# Designing an antibody against a DUF2017 domain-containing protein

The target, a DUF2017 domain-containing protein from Microbacteriaceae: MRVTRAGGEIVLEFADGESDVLRSLVDQYLEVVGSEVGSDPAHERLFPVAYRDDAPAAEEFTRYTRAGLVDRKAANAAQVSLALDEETVRLSPDAAERWLPLLTDLRLVIADRLGIRADDDEIPDTPAGEVYTWLGHLQESIITLLEES

The starting antibody Fv, numbered sequentially along each chain: VH: DVQLQESGPSLVKPSQTLSLTCSVTGDWISLLDQSWIRKFPGNRLEYMGYVELDLYPYYNPSLKSRISITRDTSKNQYYLDLNSVTTEDTATYYCANGPRLYWGQGTLVTVSA VL: DIVLTQSPATLSVTPGNSVSLSCRASQSVTILLHWYQQKSHESPRLLIKYSEYRLSGIPSRFRGRGRGTRFRLSINSVETEDFGMYFCQQRNNSPRTFGGGTKLEIK

Here is the predicted structure of the unmutated complex.
Amino acid sequence: MRVTRAGGEIVLEFADGESDVLRSLVDQYLEVVGSEVGSDPAHERLFPVAYRDDAPAAEEFTRYTRAGLVDRKAANAAQVSLALDEETVRLSPDAAERWLPLLTDLRLVIADRLGIRADDDEIPDTPAGEVYTWLGHLQESIITLLEES
Amino acid sequence: DVQLQESGPSLVKPSQTLSLTCSVTGDWISLLDQSWIRKFPGNRLEYMGYVELDLYPYYNPSLKSRISITRDTSKNQYYLDLNSVTTEDTATYYCANGPRLYWGQGTLVTVSA
Amino acid sequence: DIVLTQSPATLSVTPGNSVSLSCRASQSVTILLHWYQQKSHESPRLLIKYSEYRLSGIPSRFRGRGRGTRFRLSINSVETEDFGMYFCQQRNNSPRTFGGGTKLEIK
Repeated sequence: MRVTRAGGEIVLEFADGESDVLRSLVDQYLEVVGSEVGSDPAHERLFPVAYRDDAPAAEEFTRYTRAGLVDRKAANAAQVSLALDEETVRLSPDAAERWLPLLTDLRLVIADRLGIRADDDEIPDTPAGEVYTWLGHLQESIITLLEES
Repeated sequence: DVQLQESGPSLVKPSQTLSLTCSVTGDWISLLDQSWIRKFPGNRLEYMGYVELDLYPYYNPSLKSRISITRDTSKNQYYLDLNSVTTEDTATYYCANGPRLYWGQGTLVTVSA
Repeated sequence: DIVLTQSPATLSVTPGNSVSLSCRASQSVTILLHWYQQKSHESPRLLIKYSEYRLSGIPSRFRGRGRGTRFRLSINSVETEDFGMYFCQQRNNSPRTFGGGTKLEIK
């Protein structure tokens, strides 16, 4: 893949199959985001940890705010997935900034599956490990171009 | 191009394991999610589960104790095993590629004594 | 599980006329609703993803809309090739669930 700047836009050019891989990861991610608490350990990696020794009413408020976060994550993921319908993706800086949280979330899901918990943990020499590394490169490329403006 | 083809027995006896194979063409197929869906008589569709990469599969909770989805990347094949079948498992079974929603042609499996 | 209720169960239409199919979710699924078509002896085909986005190669007479709990699929000027079953699917919550379908048939 190539990540470049052209005319104030960030341009993503995907090689054969790369956009399909990313769409597939978004598809899995949406299942994780929409899962019930406790049914998928990766789900908890995606949401802020808030705990209190509180009454049930406070627990209900926490559940309500999580629903809003679920909806925002799902909507952002859908927009990214739709942009991937093209082999070349052109993003305004604002759109590119919205990709970054999704890329972080995708890496957190894969990291949970792989048992990666710290920055210096070894990344397995496997298909999932290669995808994890590839997502990191994509994210770093976008960040670098956003910082140059 | 991605093409999917289901194969396996068309008749299975109650209490046995239903085993199906999805053969897929594509250079990067091990990197994409592959799912199983079934359609019951009467047009009810059920999402059964998927596997993606070399990661742990997801299963519909209604099937969790009976279902196994596995793969062999060297053969570009995905497998469905459904244990302890009953006549209620009679359905047309489809494999599908999630991101582009390519579906196989489907295979009818009848569970009958 | 999220229940998707499709109505009507059967819709009879003369080719050339327009129709609208309804899908109602038991709770909000945001925009994470897909529409599939299945003709006799064929596998399902995705028409619309994320409520309103038509896949490449799908005729423009198919239009989706909706958000939250109420969704519609419109078919302007129905053609003879459009007859068959139509299913909605939500992907906002696990497990992913399908509606019971609407049969579009010739009047």

All structures and binding effects described here are computed predictions, not measurements.

## Around the target's central helix

Q: What does heavy-chain Y58H/G98Y with light-chain I31L do?

A: The candidate ranks lower than the starting design. Heavy-chain Tyr98 gains a hydrogen bond to target Asp27, but His58 loses the tyrosine's bond to target Glu31, and light-chain Leu31 makes no stable contact. The antibody also shifts, giving up contacts with target Asp20, Val21 and Ser24. These losses may outweigh the gains, though no single substitution can be blamed.

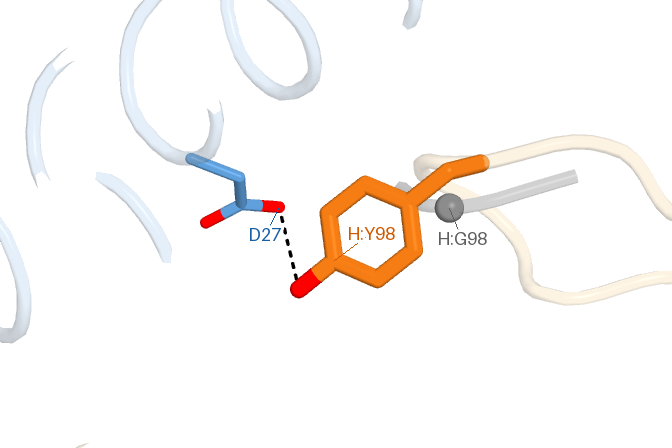
Heavy-chain G98Y beside target Asp27, with the old side chain gray, the new one orange and target residues blue. Each close-up shows one of several predicted models, with close polar atoms joined by dashes; the text goes by what most predictions agree on, which may be fewer bonds.

Q: How does light-chain T30K/L32E fare?

A: It ranks far worse, and no reliable bound arrangement emerges. In the working design, these CDR-L1 positions touch the target: Thr30 meets Asp71, while Leu32 lies against Leu30 and Ala74. Burying a charged glutamate on that nonpolar patch is a plausible cost, but the lysine may contribute too.

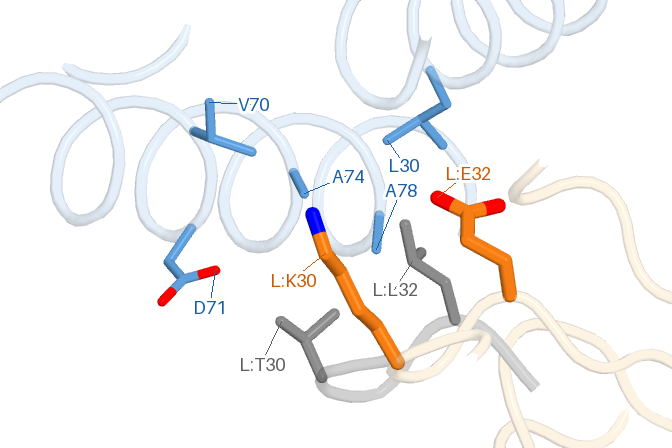
Light-chain T30K/L32E near target Leu30, Asp71 and Ala74.

Q: What follows from heavy-chain R100H with light-chain I31F?

A: The ranking is about unchanged, so the working design stays. Heavy-chain His100 gives up the arginine's salt bridge to target Asp20, while light-chain Phe31 covers target Ala75 and Ala78, where isoleucine only grazed the latter. A loss and a gain may be cancelling.

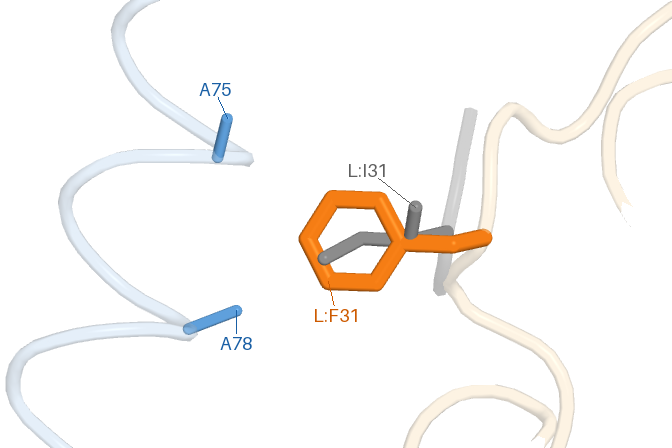
Light-chain I31F beside target Ala75 and Ala78.

Q: What happens with heavy-chain L53P?

A: Predicted binding is much weaker, with no dependable placement on the target. Leu53, in CDR-H2, rests against target Ala128. Proline shortens the nonpolar side chain and restricts the backbone, so it may distort a loop that makes several contacts.

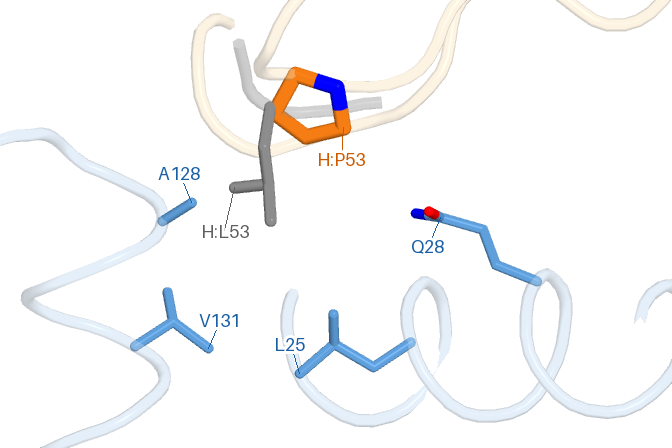
Heavy-chain L53P near target Ala128 and Val131.

## The edges of the interface

Q: What is the effect of light-chain N92L?

A: The predicted effect is positive, and this candidate becomes the working design. Asn92, in CDR-L3, only brushes target Gly34 and Ala74, whereas leucine settles against Gly34 and Val70. A nonpolar side chain probably suits this surface better than an amide. Light-chain Arg67 also gains a salt bridge to target Asp71.

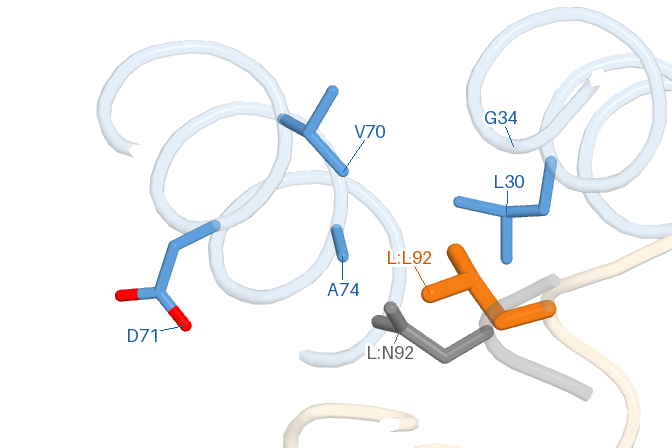
Light-chain N92L near target Gly34, Val70 and Ala74.

Q: How does heavy-chain W28S/L31F compare?

A: It ranks higher, and both substitutions are carried forward. Ser28 abandons the tryptophan's contacts with target Asp16 and Gly17. Position 31 moves from target Val21 to Pro127, Glu130 and Val131, where the phenylalanine ring can cover nonpolar atoms. This new foothold for CDR-H1 may explain the gain, although neither substitution is tested alone.

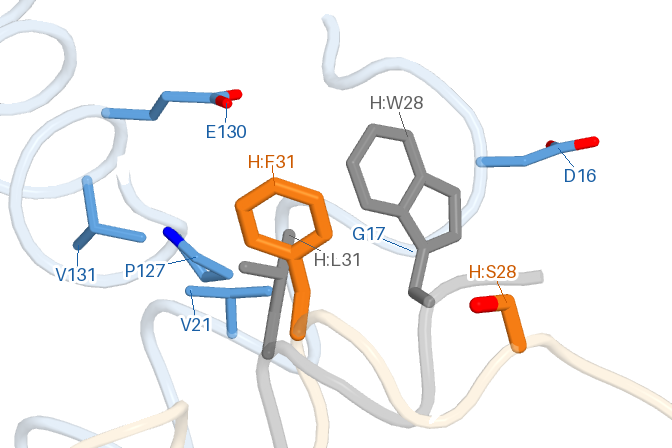
Heavy-chain W28S/L31F with target Asp16, Gly17, Val21, Pro127, Glu130 and Val131.

## In and around CDR-H2

Q: What does heavy-chain Y56F do?

A: The candidate ranks worse. It removes a hydroxyl, but neither ring makes stable contact with the target. Heavy-chain Asp27 now lies near the like-charged target Asp20, yet the contacts offer no clear explanation.

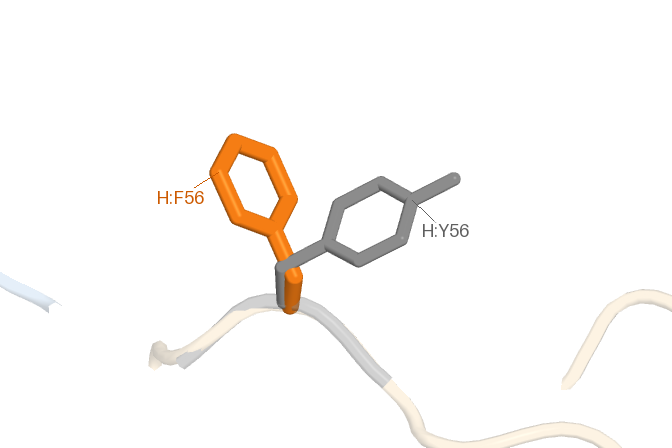
Heavy-chain Y56F, with no target residue close enough to be drawn.

Q: What about heavy-chain L55V with light-chain R91G?

A: This candidate is predicted to bind far more weakly. Heavy-chain Val55 still meets target Arg113 and Ala128, but light-chain Gly91 loses the arginine's salt bridge to target Asp27. Heavy-chain bonds to target Asp20, Ser24 and the Ala128 backbone vanish too. The cost may lie in this wider loosening, and it cannot be assigned to either substitution.

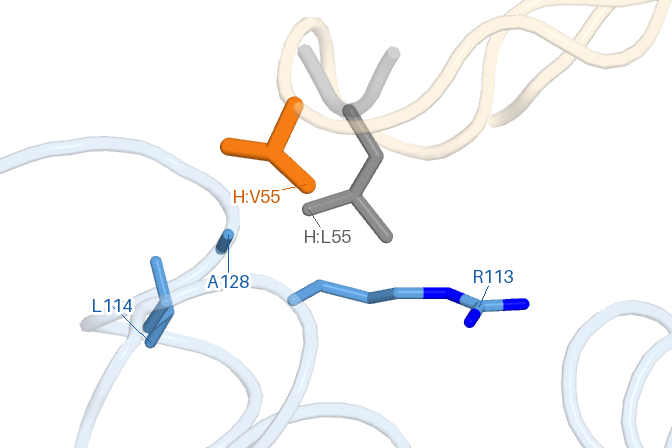
Heavy-chain L55V near target Arg113, Leu114 and Ala128.

Q: How does heavy-chain L55Y perform?

A: It ranks lower. Tyrosine keeps the leucine's contacts with target Arg113 and Ala128, but heavy-chain Glu52 loses its hydrogen bonds to target Ser24 and the Leu25 backbone. The larger ring may nudge the loop enough to disturb those bonds.

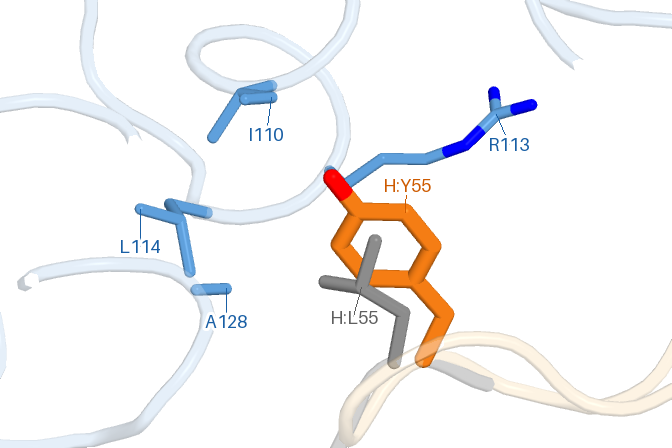
Heavy-chain L55Y among target Ile110, Arg113, Leu114 and Ala128.

Q: What comes of heavy-chain S30I/D33E/E52F?

A: Predicted binding is stronger, making this the working design. Ile30 lies against target Pro127, which serine hardly reached. Glu33 keeps a hydrogen bond to target Gln28, drops the one to Ser24 and no longer sits close to the like-charged Asp27. Phe52 trades the glutamate's hydrogen bonds for ring packing across target Ser24, Leu25 and Gln28. More nonpolar contact and less repulsion could both help, but their shares are unknown.

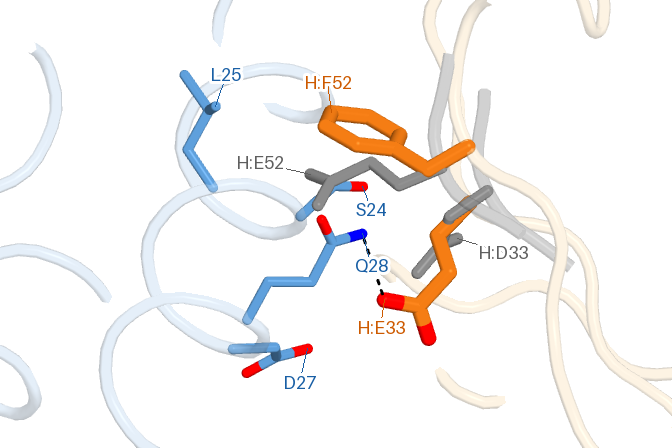
Heavy-chain D33E/E52F beside target Ser24, Leu25, Asp27 and Gln28.

Q: Where does heavy-chain L55Y/P99A land?

A: It ranks about level and is not adopted. Tyr55 again meets target Arg113 and Ala128, while Ala99 keeps the proline's contact with target Asp20 but loses Arg23. Tyrosine may be easier to accommodate now that position 52 has no side-chain hydrogen bonds to lose, or the alanine may offset its cost.

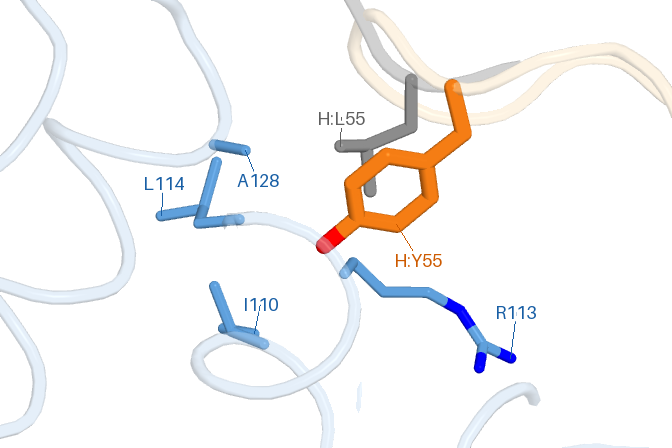
Heavy-chain L55Y with target Ile110, Arg113, Leu114 and Ala128.

## The light-chain face

Q: What is the result of light-chain S94I?

A: The predicted effect is negative. Ser94, in CDR-L3, hydrogen-bonds to target Glu31, whereas isoleucine can only lean against it. The carboxylate probably needs a polar partner more than added bulk.

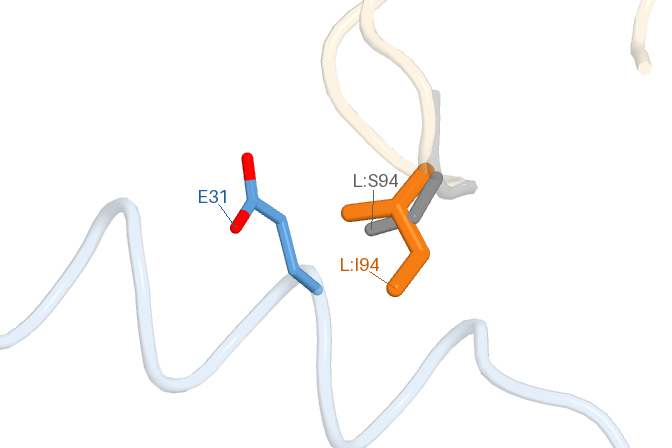
Light-chain S94I beside target Glu31.

Q: What does heavy-chain Y56F with light-chain L32V/R91G do?

A: Predicted binding is essentially unchanged, and the working design stays. Heavy-chain Phe56 remains away from the target, and light-chain Val32 preserves the contact with target Leu30. Gly91 again loses the bridge to target Asp27, but light-chain Tyr50 and Leu92 close in on Leu30, perhaps compensating. Y56F and R91G both appear in earlier lower-ranking candidates, so their effects seem to depend on context.

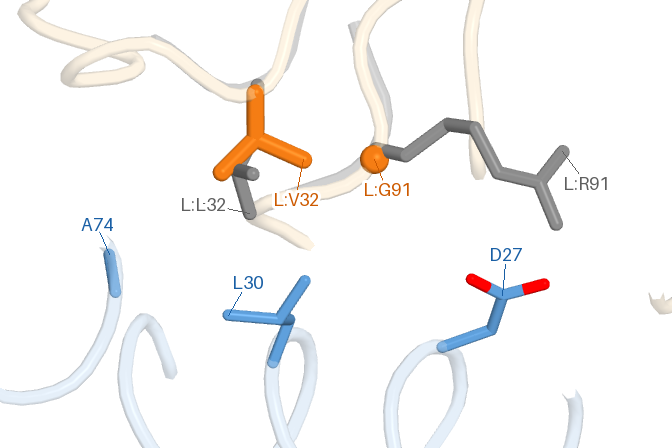
Light-chain L32V/R91G near target Asp27, Leu30 and Ala74.

Q: How does light-chain I31V compare?

A: It ranks about the same and is not kept. Isoleucine only skims target Ala74, Ala75 and Ala78, and valine skims Ala78 alone. There is apparently little packing to lose.

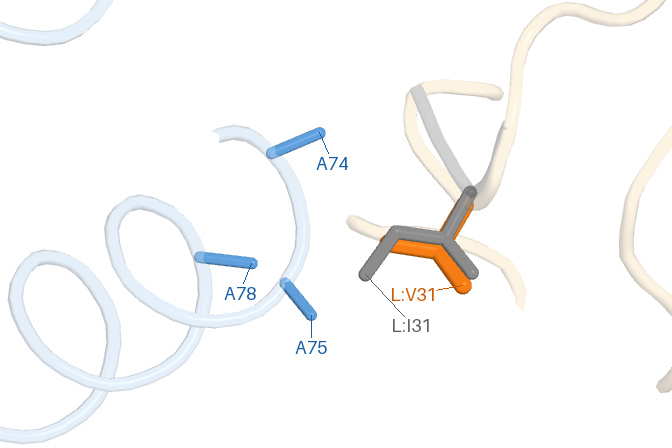
Light-chain I31V near target Ala74, Ala75 and Ala78.

Q: What happens with light-chain Y53G?

A: The candidate ranks worse. Tyr53, in CDR-L2, covers target Leu82, which glycine scarcely reaches. New hydrogen bonds from light-chain Lys49 to target Ser81 and light-chain Tyr50 to target Asp27 apparently do not make up for the missing ring.

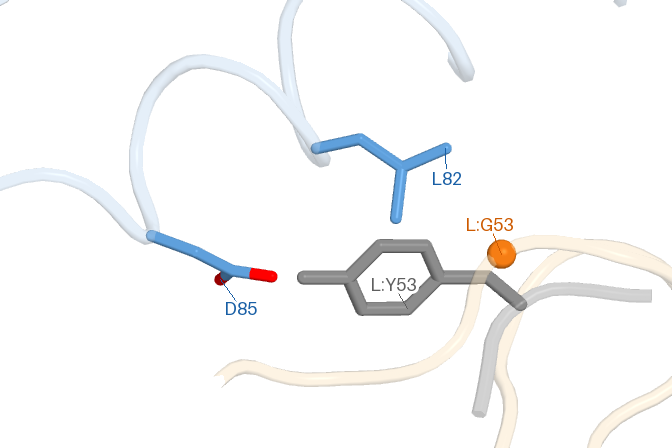
Light-chain Y53G beside target Leu82 and Asp85.

## The whole interface

The best design carries heavy-chain W28S/S30I/L31F/D33E/E52F and light-chain N92L. It ranks far higher than the starting design, and its interface is modelled with confidence.

Its sequence: VH: DVQLQESGPSLVKPSQTLSLTCSVTGDSIIFLEQSWIRKFPGNRLEYMGYVFLDLYPYYNPSLKSRISITRDTSKNQYYLDLNSVTTEDTATYYCANGPRLYWGQGTLVTVSA VL: DIVLTQSPATLSVTPGNSVSLSCRASQSVTILLHWYQQKSHESPRLLIKYSEYRLSGIPSRFRGRGRGTRFRLSINSVETEDFGMYFCQQRLNSPRTFGGGTKLEIK

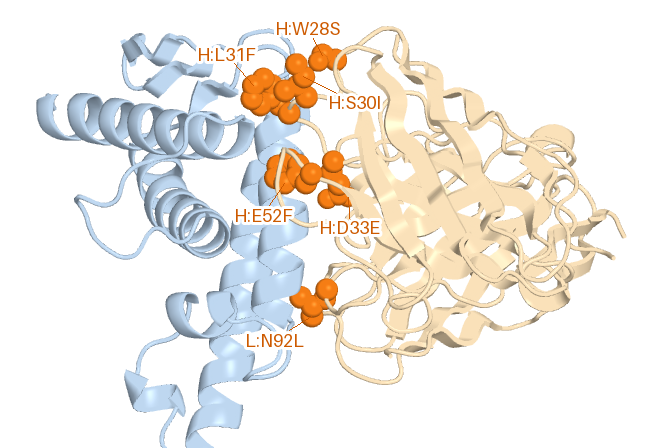
The final complex, with the target pale blue, the antibody pale orange and side chains that differ from the start as orange spheres.

The predictions favor nonpolar coverage of the target's exposed patches. Heavy-chain Ile30, Phe31 and Leu53 gather around target Pro127 to Val131, Leu55 meets Arg113 and Ala128, and Phe52 lies over Ser24, Leu25 and Gln28. The evidence for Ile30, Phe31 and Phe52 comes only from combined substitutions. On the light chain, the predictions favor leucine at 92 by target Gly34, a compact nonpolar residue at 32 against Leu30, and a tyrosine ring at 53 over Leu82.

Polar target residues need matching partners. Light-chain Ser94 and Arg96 engage target Glu31, while heavy-chain Glu33 bonds to Gln28 and Asp54 to Thr126 and the Ala128 backbone. Salt bridges also join light-chain Lys49 to target Asp85, light-chain Arg91 to Asp27 and heavy-chain Arg100 to Asp20, although the latter two can be lost in some combinations without a drop in rank.

The predictions disfavor proline at heavy-chain 53, the lysine and glutamate pair at light-chain 30 and 32, glycine at light-chain 53, and isoleucine in place of the hydrogen-bonding serine at light-chain 94.